# A minibinder for a bacterial HEAT repeat protein, one substitution at a time

Target, a bacterial HEAT repeat domain-containing protein: MNPELKNLIDSFDSLDPKGQIRLLRALEELDAIEAYDQVRHWFLKTKDEKVKDEALKTLKSFDRKLQKVERQEARYSAKIARPIDNIDPFKSPYGSGRMQ

Starting minibinder, 93 residues: SDEEKREKYIEGIYSVLKFLLSRNGLADAFSDEELRELPKRIAKIFEDDDDDSDPRLVLSIAKAILSRRLGVDFSQEDRDEAAEIFAEVMSRQ

In silico complex, binder last:
Amino acid sequence: MNPELKNLIDSFDSLDPKGQIRLLRALEELDAIEAYDQVRHWFLKTKDEKVKDEALKTLKSFDRKLQKVERQEARYSAKIARPIDNIDPFKSPYGSGRMQ
Amino acid sequence: SDEEKREKYIEGIYSVLKFLLSRNGLADAFSDEELRELPKRIAKIFEDDDDDSDPRLVLSIAKAILSRRLGVDFSQEDRDEAAEIFAEVMSRQ
């Protein structure tokens, strides 16, 4: 784990709720998915509703990023097995700008 | 005002970024536009803050983001000088 990130994470319990919210926002900006279990721990333990809400936002952001990684890996595996097909048969026949 | 506070944070983070890039031989790592945008993104973390923000927490968050983006671990000497640079900017009128 990055030493600056570790130092920041270790400071969470010494911060007031406003500082804890800022730390959680920083983890989201960093895309610090390696902190997932730590953020989940804070989410479950915190008694401050605003901190709890922010921790949930951070976890949801991490979940979205994990889903993107899984999709990219699945497409890479399919690419090795067969060429990627970019054609979307459900594409609207009108005004979306992707008609060709 | 909140706008003036955000501008100070942006300036402080920019000054720290320029220092850390120079110290780590990364002066060419970002374009001029990237150098202006990264401090703004970091400062946005504090956008909804009242006046109770601790400048030391701001610096700690900025260092973590910069260390990750630059791919370097800062020496204690660089951390100490970055703190002095940030404190100087934050003390300005």
């Amino acid at each position: 784990m990055n030493p600056e990130l570790k130092n920041l994470i270790d400071s969470f319990d010494s911060l007031d709720p406003k500082g804890q919210i800022r730390l959680l926002r920083a983890l989201e900006e960093l895309d610090a998915i390696e902190a997932y279990d730590q953020v989940r721990h804070w989410f479950l333990k915190t008694k401050d509703e605003k901190v709890k809400d922010e921790a949930l936002k951070t976890l949801k952001s991490f979940d979205r990023k994990l889903q993107k990684v899984e999709r990219q890996e699945a497409r890479y595996s399919a690419k090795i097995a067969r060429p990627i097909d970019n054609i979307d048969p459900f594409k609207s026949p009108y005004g979306s700008g992707r008609m060709q | 005002s909140d706008e003036e506070k955000r501008e100070k944070y942006i300036e402080g983070i920019y000054s720290v970024l320029k220092f850390l890039l120079s110290r780590n031989g990364l002066a060419d790592a970002f374009s001029d536009e990237e150098l202006r945008e990264l401090p703004k993104r970091i400062a946005k973390i504090f956008e909804d803050d009242d006046d109770d923000s601790d400048p030391r927490l701001v610096l700690s968050i900025a260092k973590a983001i910069l260390s990750r983006r630059l791919g370097v671990d800062f020496s204690q000497e660089d951390r100490d000088e970055a703190a002095e640079i940030f404190a100087e900017v934050m003390s300005r009128q």

The site lies in the target's N-terminal helices and nearby loops. Target residues L5, L8, L15, A26 and L30 provide nonpolar surface, alongside acidic E4, E29 and E34 and basic K18, R22 and R25. The binder faces them mainly with its helices 2 and 3 and the loops that follow. Every structure and outcome here is computed, and none is measured. Each mutant is made from the running best and compared with it.

## Helix 2 and the loop after helix 3

The first mutant, E47K, reverses a charge on binder helix 2, where the glutamate has no persistent partner on the target. It performs about the same as the starting design in silico and is not kept. The lysine finds no lasting partner either, which probably explains why the charge matters so little.

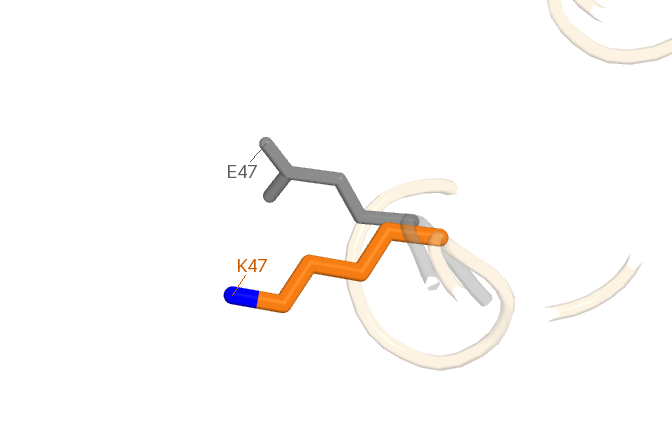
E47K, with no target residue near enough to draw; close-ups show the old side chain in gray, the new one in orange and target residues in blue. Dashes in these pictures mark polar contacts in a single prediction; the text follows the consensus of the predictions, so the two can differ.

D73S shortens and neutralizes a binder loop residue that rests against target P3. The mutant is a better predicted binder and becomes the running best. The serine only grazes target E4, but elsewhere binder A64 meets target L8, binder S67 gains a backbone hydrogen bond to target N2, and binder R41 takes over from I45 in packing against target E29. Removing a negative charge near target E4 may ease repulsion and let the interface settle.

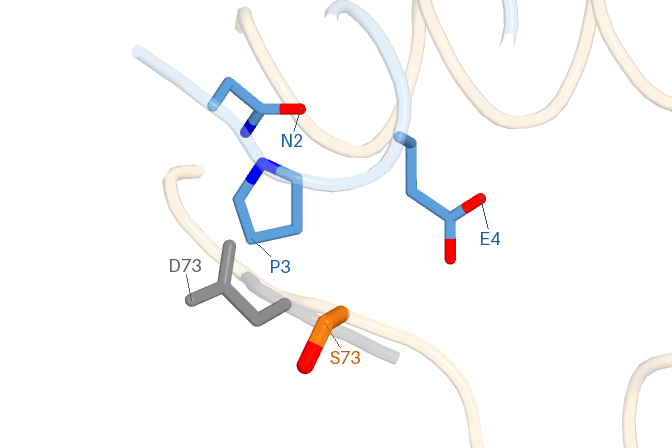
D73S beside target N2, P3 and E4.

## Across from the target helix carrying R22 and L30

Binder I45, on helix 2, lies against target R22, R25 and A26 and makes a backbone hydrogen bond to R25. I45A trims its side chain to a methyl group. This mutant underperforms by a wide margin in silico and is dropped. The model gives no reliable placement on the target, so new contacts cannot be read. Alanine is presumably too small to cover the surface that isoleucine buries.

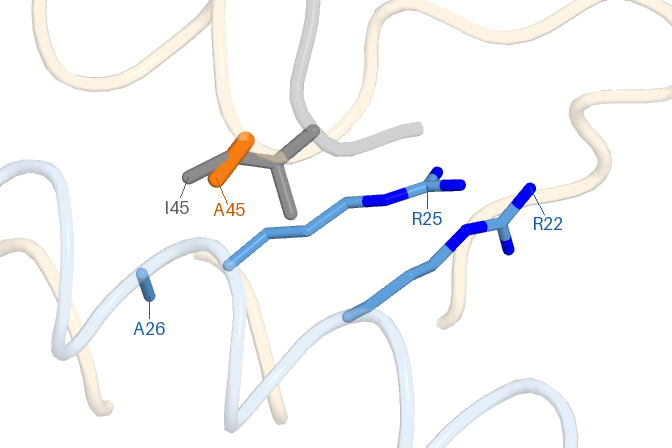
I45A with target R22, R25 and A26.

I45K replaces the same isoleucine with a long, flexible, charged side chain. The result is a poorer predicted binder, and I45 stays. The lysine leaves target R22, R25 and A26 for a salt bridge with E29. Binder L57 and S73 pick up target L15 and P3, respectively, but the contacts gained with D73S disappear. Both substitutions at position 45 suggest a need for nonpolar bulk, which a salt bridge does not replace.

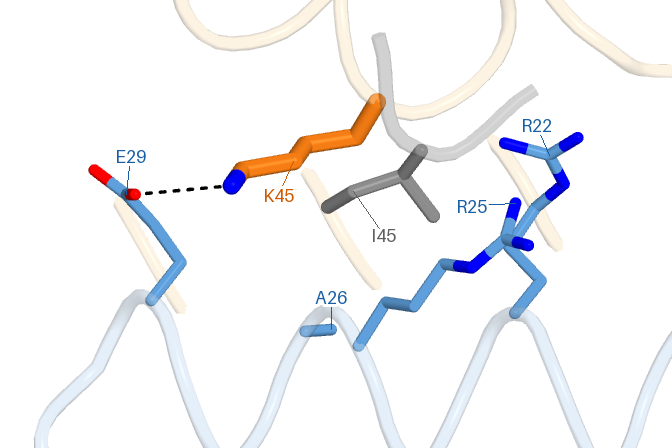
I45K with target R22, R25, A26 and E29.

On binder helix 3, I65 touches target L30, and I65M exchanges it for a longer, unbranched side chain. The mutant outperforms the running best in silico and is carried forward. Methionine keeps target L30 and also reaches E29. Binder L57 adds contact with target L15 and binder R68 with target A32, while binder I45 loses its backbone hydrogen bond. The flexible chain probably spreads over more surface while keeping the patch nonpolar.

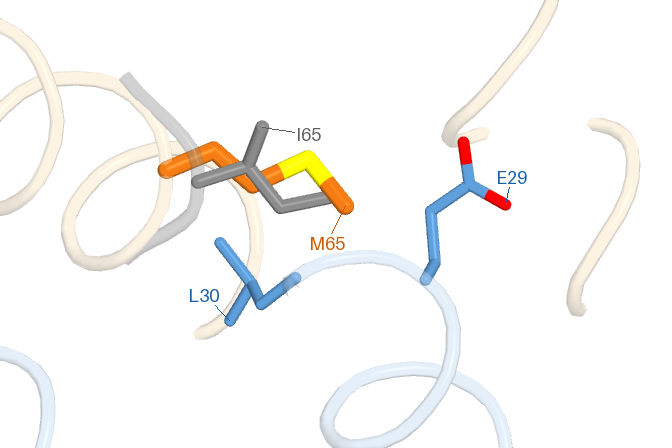
I65M next to target E29 and L30.

F46E puts a carboxylate on binder helix 2, where an aromatic ring leans on target R22. Predicted binding is far poorer, so F46 is retained. The glutamate still lies against R22 and even forms a salt bridge with it. The ring likely offers broad packing, perhaps with a cation–π interaction, whereas glutamate must shed water to pair its charge.

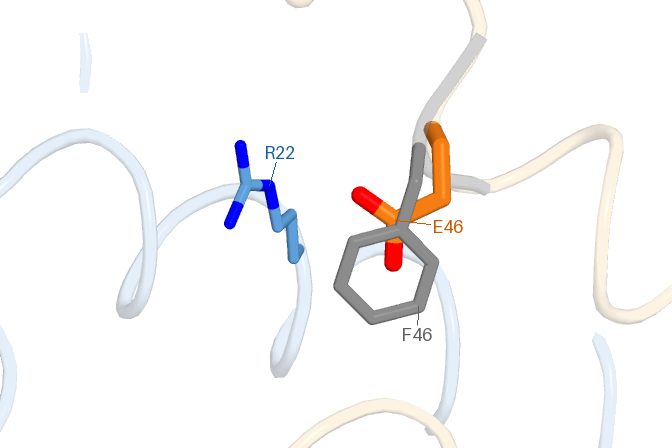
F46E facing target R22.

## Helix 3 and its loop, near target L8 and E4

Binder I61 spans target L8 and A26 in the running best, and I61F installs a larger, flat side chain there. In silico the mutant underperforms badly and is discarded. The ring touches target A26, E29 and L30 but leaves L8, and binder I45 trades target R22 for E29. It appears to fit poorly enough to disturb the neighboring packing.

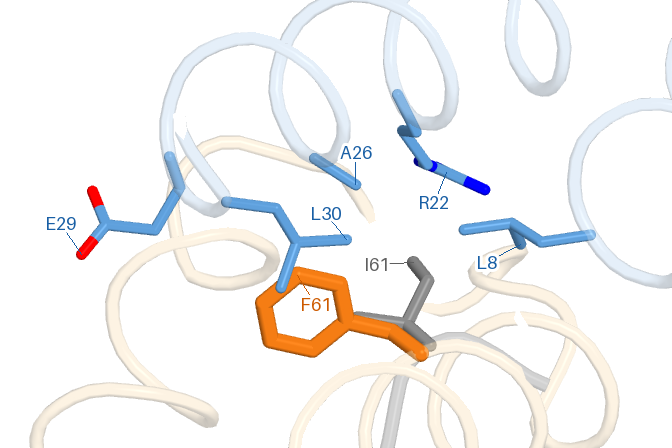
I61F among target L8, R22, A26, E29 and L30.

Next door, binder S60 just brushes target L8, and S60I makes it bulky and hydrophobic. This is a much poorer predicted binder, so the serine remains. The new isoleucine does pack against target L8, but binder I61 and A64 both lose that contact. The added bulk may act as a wedge between the helix and the target.

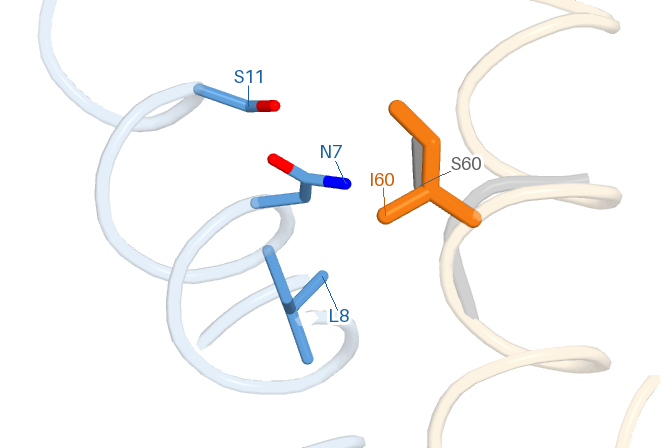
S60I near target N7, L8 and S11.

In the loop after helix 3, binder F74 lies along target E4 and shares a backbone hydrogen bond with it. F74N substitutes a small polar amide. The mutant falls far behind in silico and is set aside. Its modelled position is too uncertain to assign contacts. One possibility is that the ring holds the loop in the shape needed for the backbone bond.

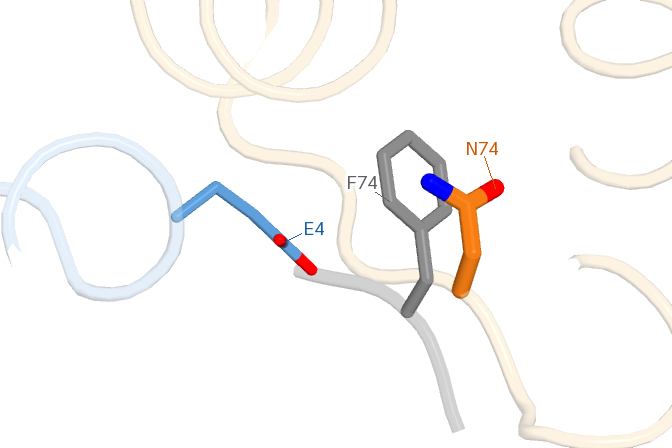
F74N with target E4.

I61L returns to the binder residue between target L8 and A26, keeping its size and moving only its branch point. It is a far poorer predicted binder, and I61 stays. Like phenylalanine, leucine gives up target L8 and touches L30. Binder I45 gains target E29, but binder L57 loses target G19, and the salt bridge from binder D50 to target K18 breaks. Both substitutions suggest that this position depends on isoleucine's shape and its reach toward L8.

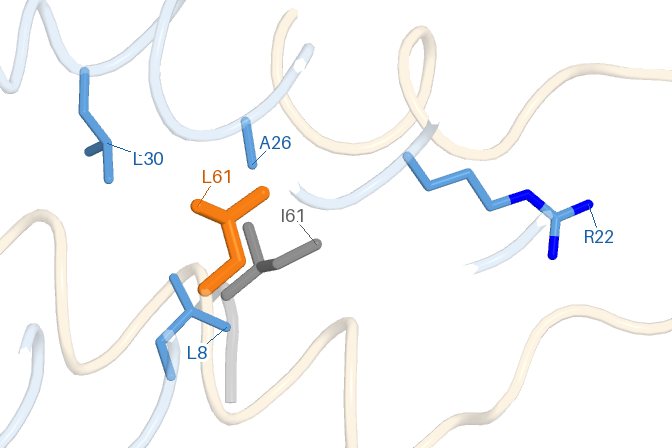
I61L among target L8, R22, A26 and L30.

## Along the target from L15 to E29

Early in helix 3, binder L57 nestles against target L15, G19 and R22. L57T makes it shorter and partly polar. The mutant strongly underperforms in silico and is not taken forward. No dependable bound arrangement emerges. Because target G19 has no side chain, it probably leaves a hollow that leucine fills and threonine cannot.

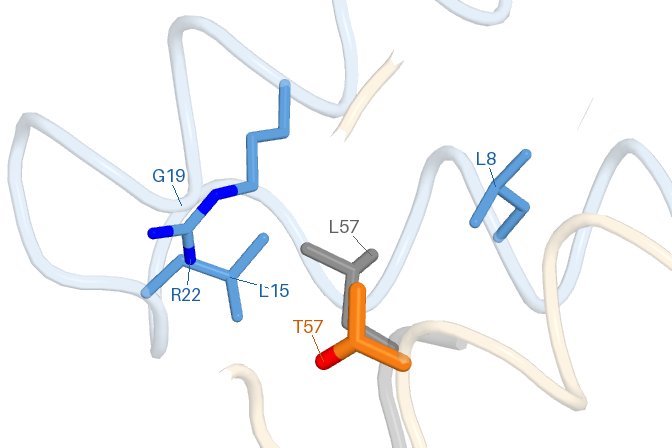
L57T with target L8, L15, G19 and R22.

R41K keeps the positive charge of a binder helix 2 residue that forms a salt bridge with target E29. Predicted binding is essentially unchanged, and the running best keeps arginine. Lysine preserves the bridge and also packs against E29, so either cation seems to serve.

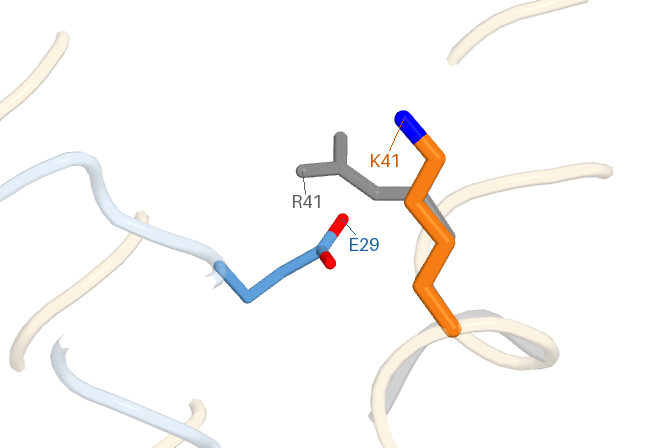
R41K opposite target E29.

Binder loop residue D48 makes only glancing contact with target R25, and D48E lengthens it by one methylene. The mutant is about level in silico, so D48 remains. Glutamate now reaches R25 to form a salt bridge. Competition from water and the cost of ordering a longer side chain may cancel the benefit.

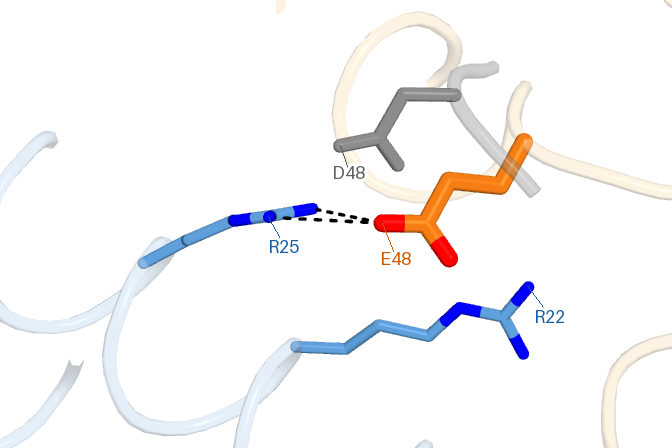
D48E near target R22 and R25.

L57G removes the binder side chain that covers target L15, G19 and R22. The outcome is a much poorer predicted binder, and leucine is kept. As with threonine, the complex cannot be modelled with confidence. The result again points to a need for nonpolar bulk here, and glycine may also loosen the helix.

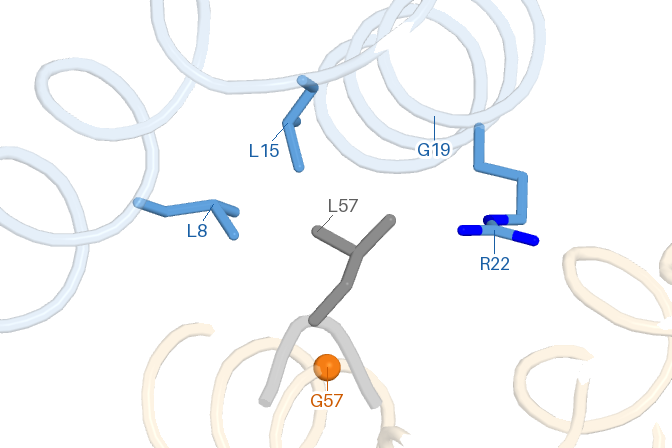
L57G with target L8, L15, G19 and R22.

## The target's N-terminus and the binder's acidic loop

Binder K63, on helix 3, is only marginally in contact with target E4. With K63Y, the design outperforms the running best in silico and replaces it. The tyrosine packs against E4, although binder A64 loses target L8. A rigid ring probably gives the glutamate's carbon chain a broader surface to rest on than a mobile lysine does.

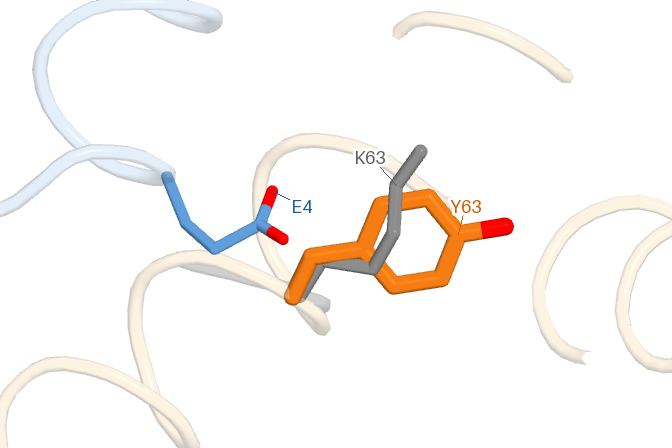
K63Y beside target E4.

One turn along, binder S67 touches target E4 and hydrogen-bonds to target N2 through both side chain and backbone. S67G deletes the side chain. This mutant is a better predicted binder and becomes the running best. Glycine keeps the backbone bond to N2. Binder A64 moves from target E4 back to L8, binder R68 packs against target L30, and binder D49 gains a salt bridge with target K18. The freed space may allow a closer fit that outweighs the lost hydroxyl.

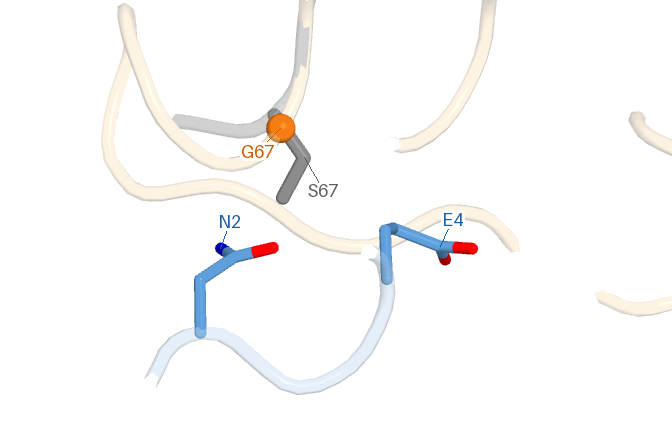
S67G with target N2 and E4.

D52S removes a charge from the binder's acidic loop, at a residue with no consistent contact on the target. In silico it makes no clear difference and is not adopted. The serine also has no regular partner. The salt bridge from binder D49 to target K18 is lost, which suggests that this pair contributes little by itself.

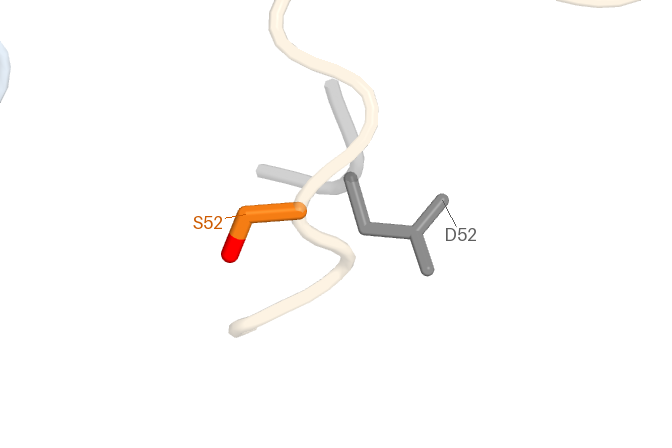
D52S, with no target residue close enough to show.

## The interface as a whole

The overall best design carries K63Y/I65M/S67G/D73S. It is a far better predicted binder than the start, and its interface is modelled with confidence.

Final sequence: SDEEKREKYIEGIYSVLKFLLSRNGLADAFSDEELRELPKRIAKIFEDDDDDSDPRLVLSIAYAMLGRRLGVSFSQEDRDEAAEIFAEVMSRQ

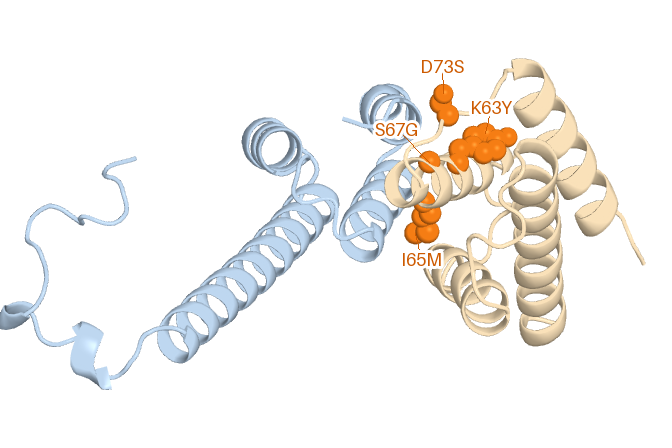
The final complex, with the target in pale blue, the binder in pale orange and the side chains that differ from the start as orange spheres.

The predictions favor a closely fitted nonpolar center: binder I45 against target R22, R25 and A26, binder L57 over target L15 and G19, and binder I61 between target L8 and A26. Around it, they prefer an aromatic ring at binder position 46 against target R22, and a flexible methionine at 65 across target E29 and L30.

Near the target's N-terminus, they favor binder rings at 63 and 74 against target E4, glycine at 67 beside target N2, and a small neutral residue at 73. Complementary charges line the edges, with binder R41 on target E29, binder D49 and D50 on the target's K18 and R22 patch, and binder R68 and R79 on target E34 and E4. Of these binder positions only 41 is varied, and lysine does about as well there.

The predictions argue against shrinking or adding polarity at binder positions 45, 46, 57 and 74, reshaping I61, or adding bulk at 60. New salt bridges from positions 45, 46 and 48 bring no predicted gain, so the modelled preference is to preserve well-fitted packing before adding charge pairs.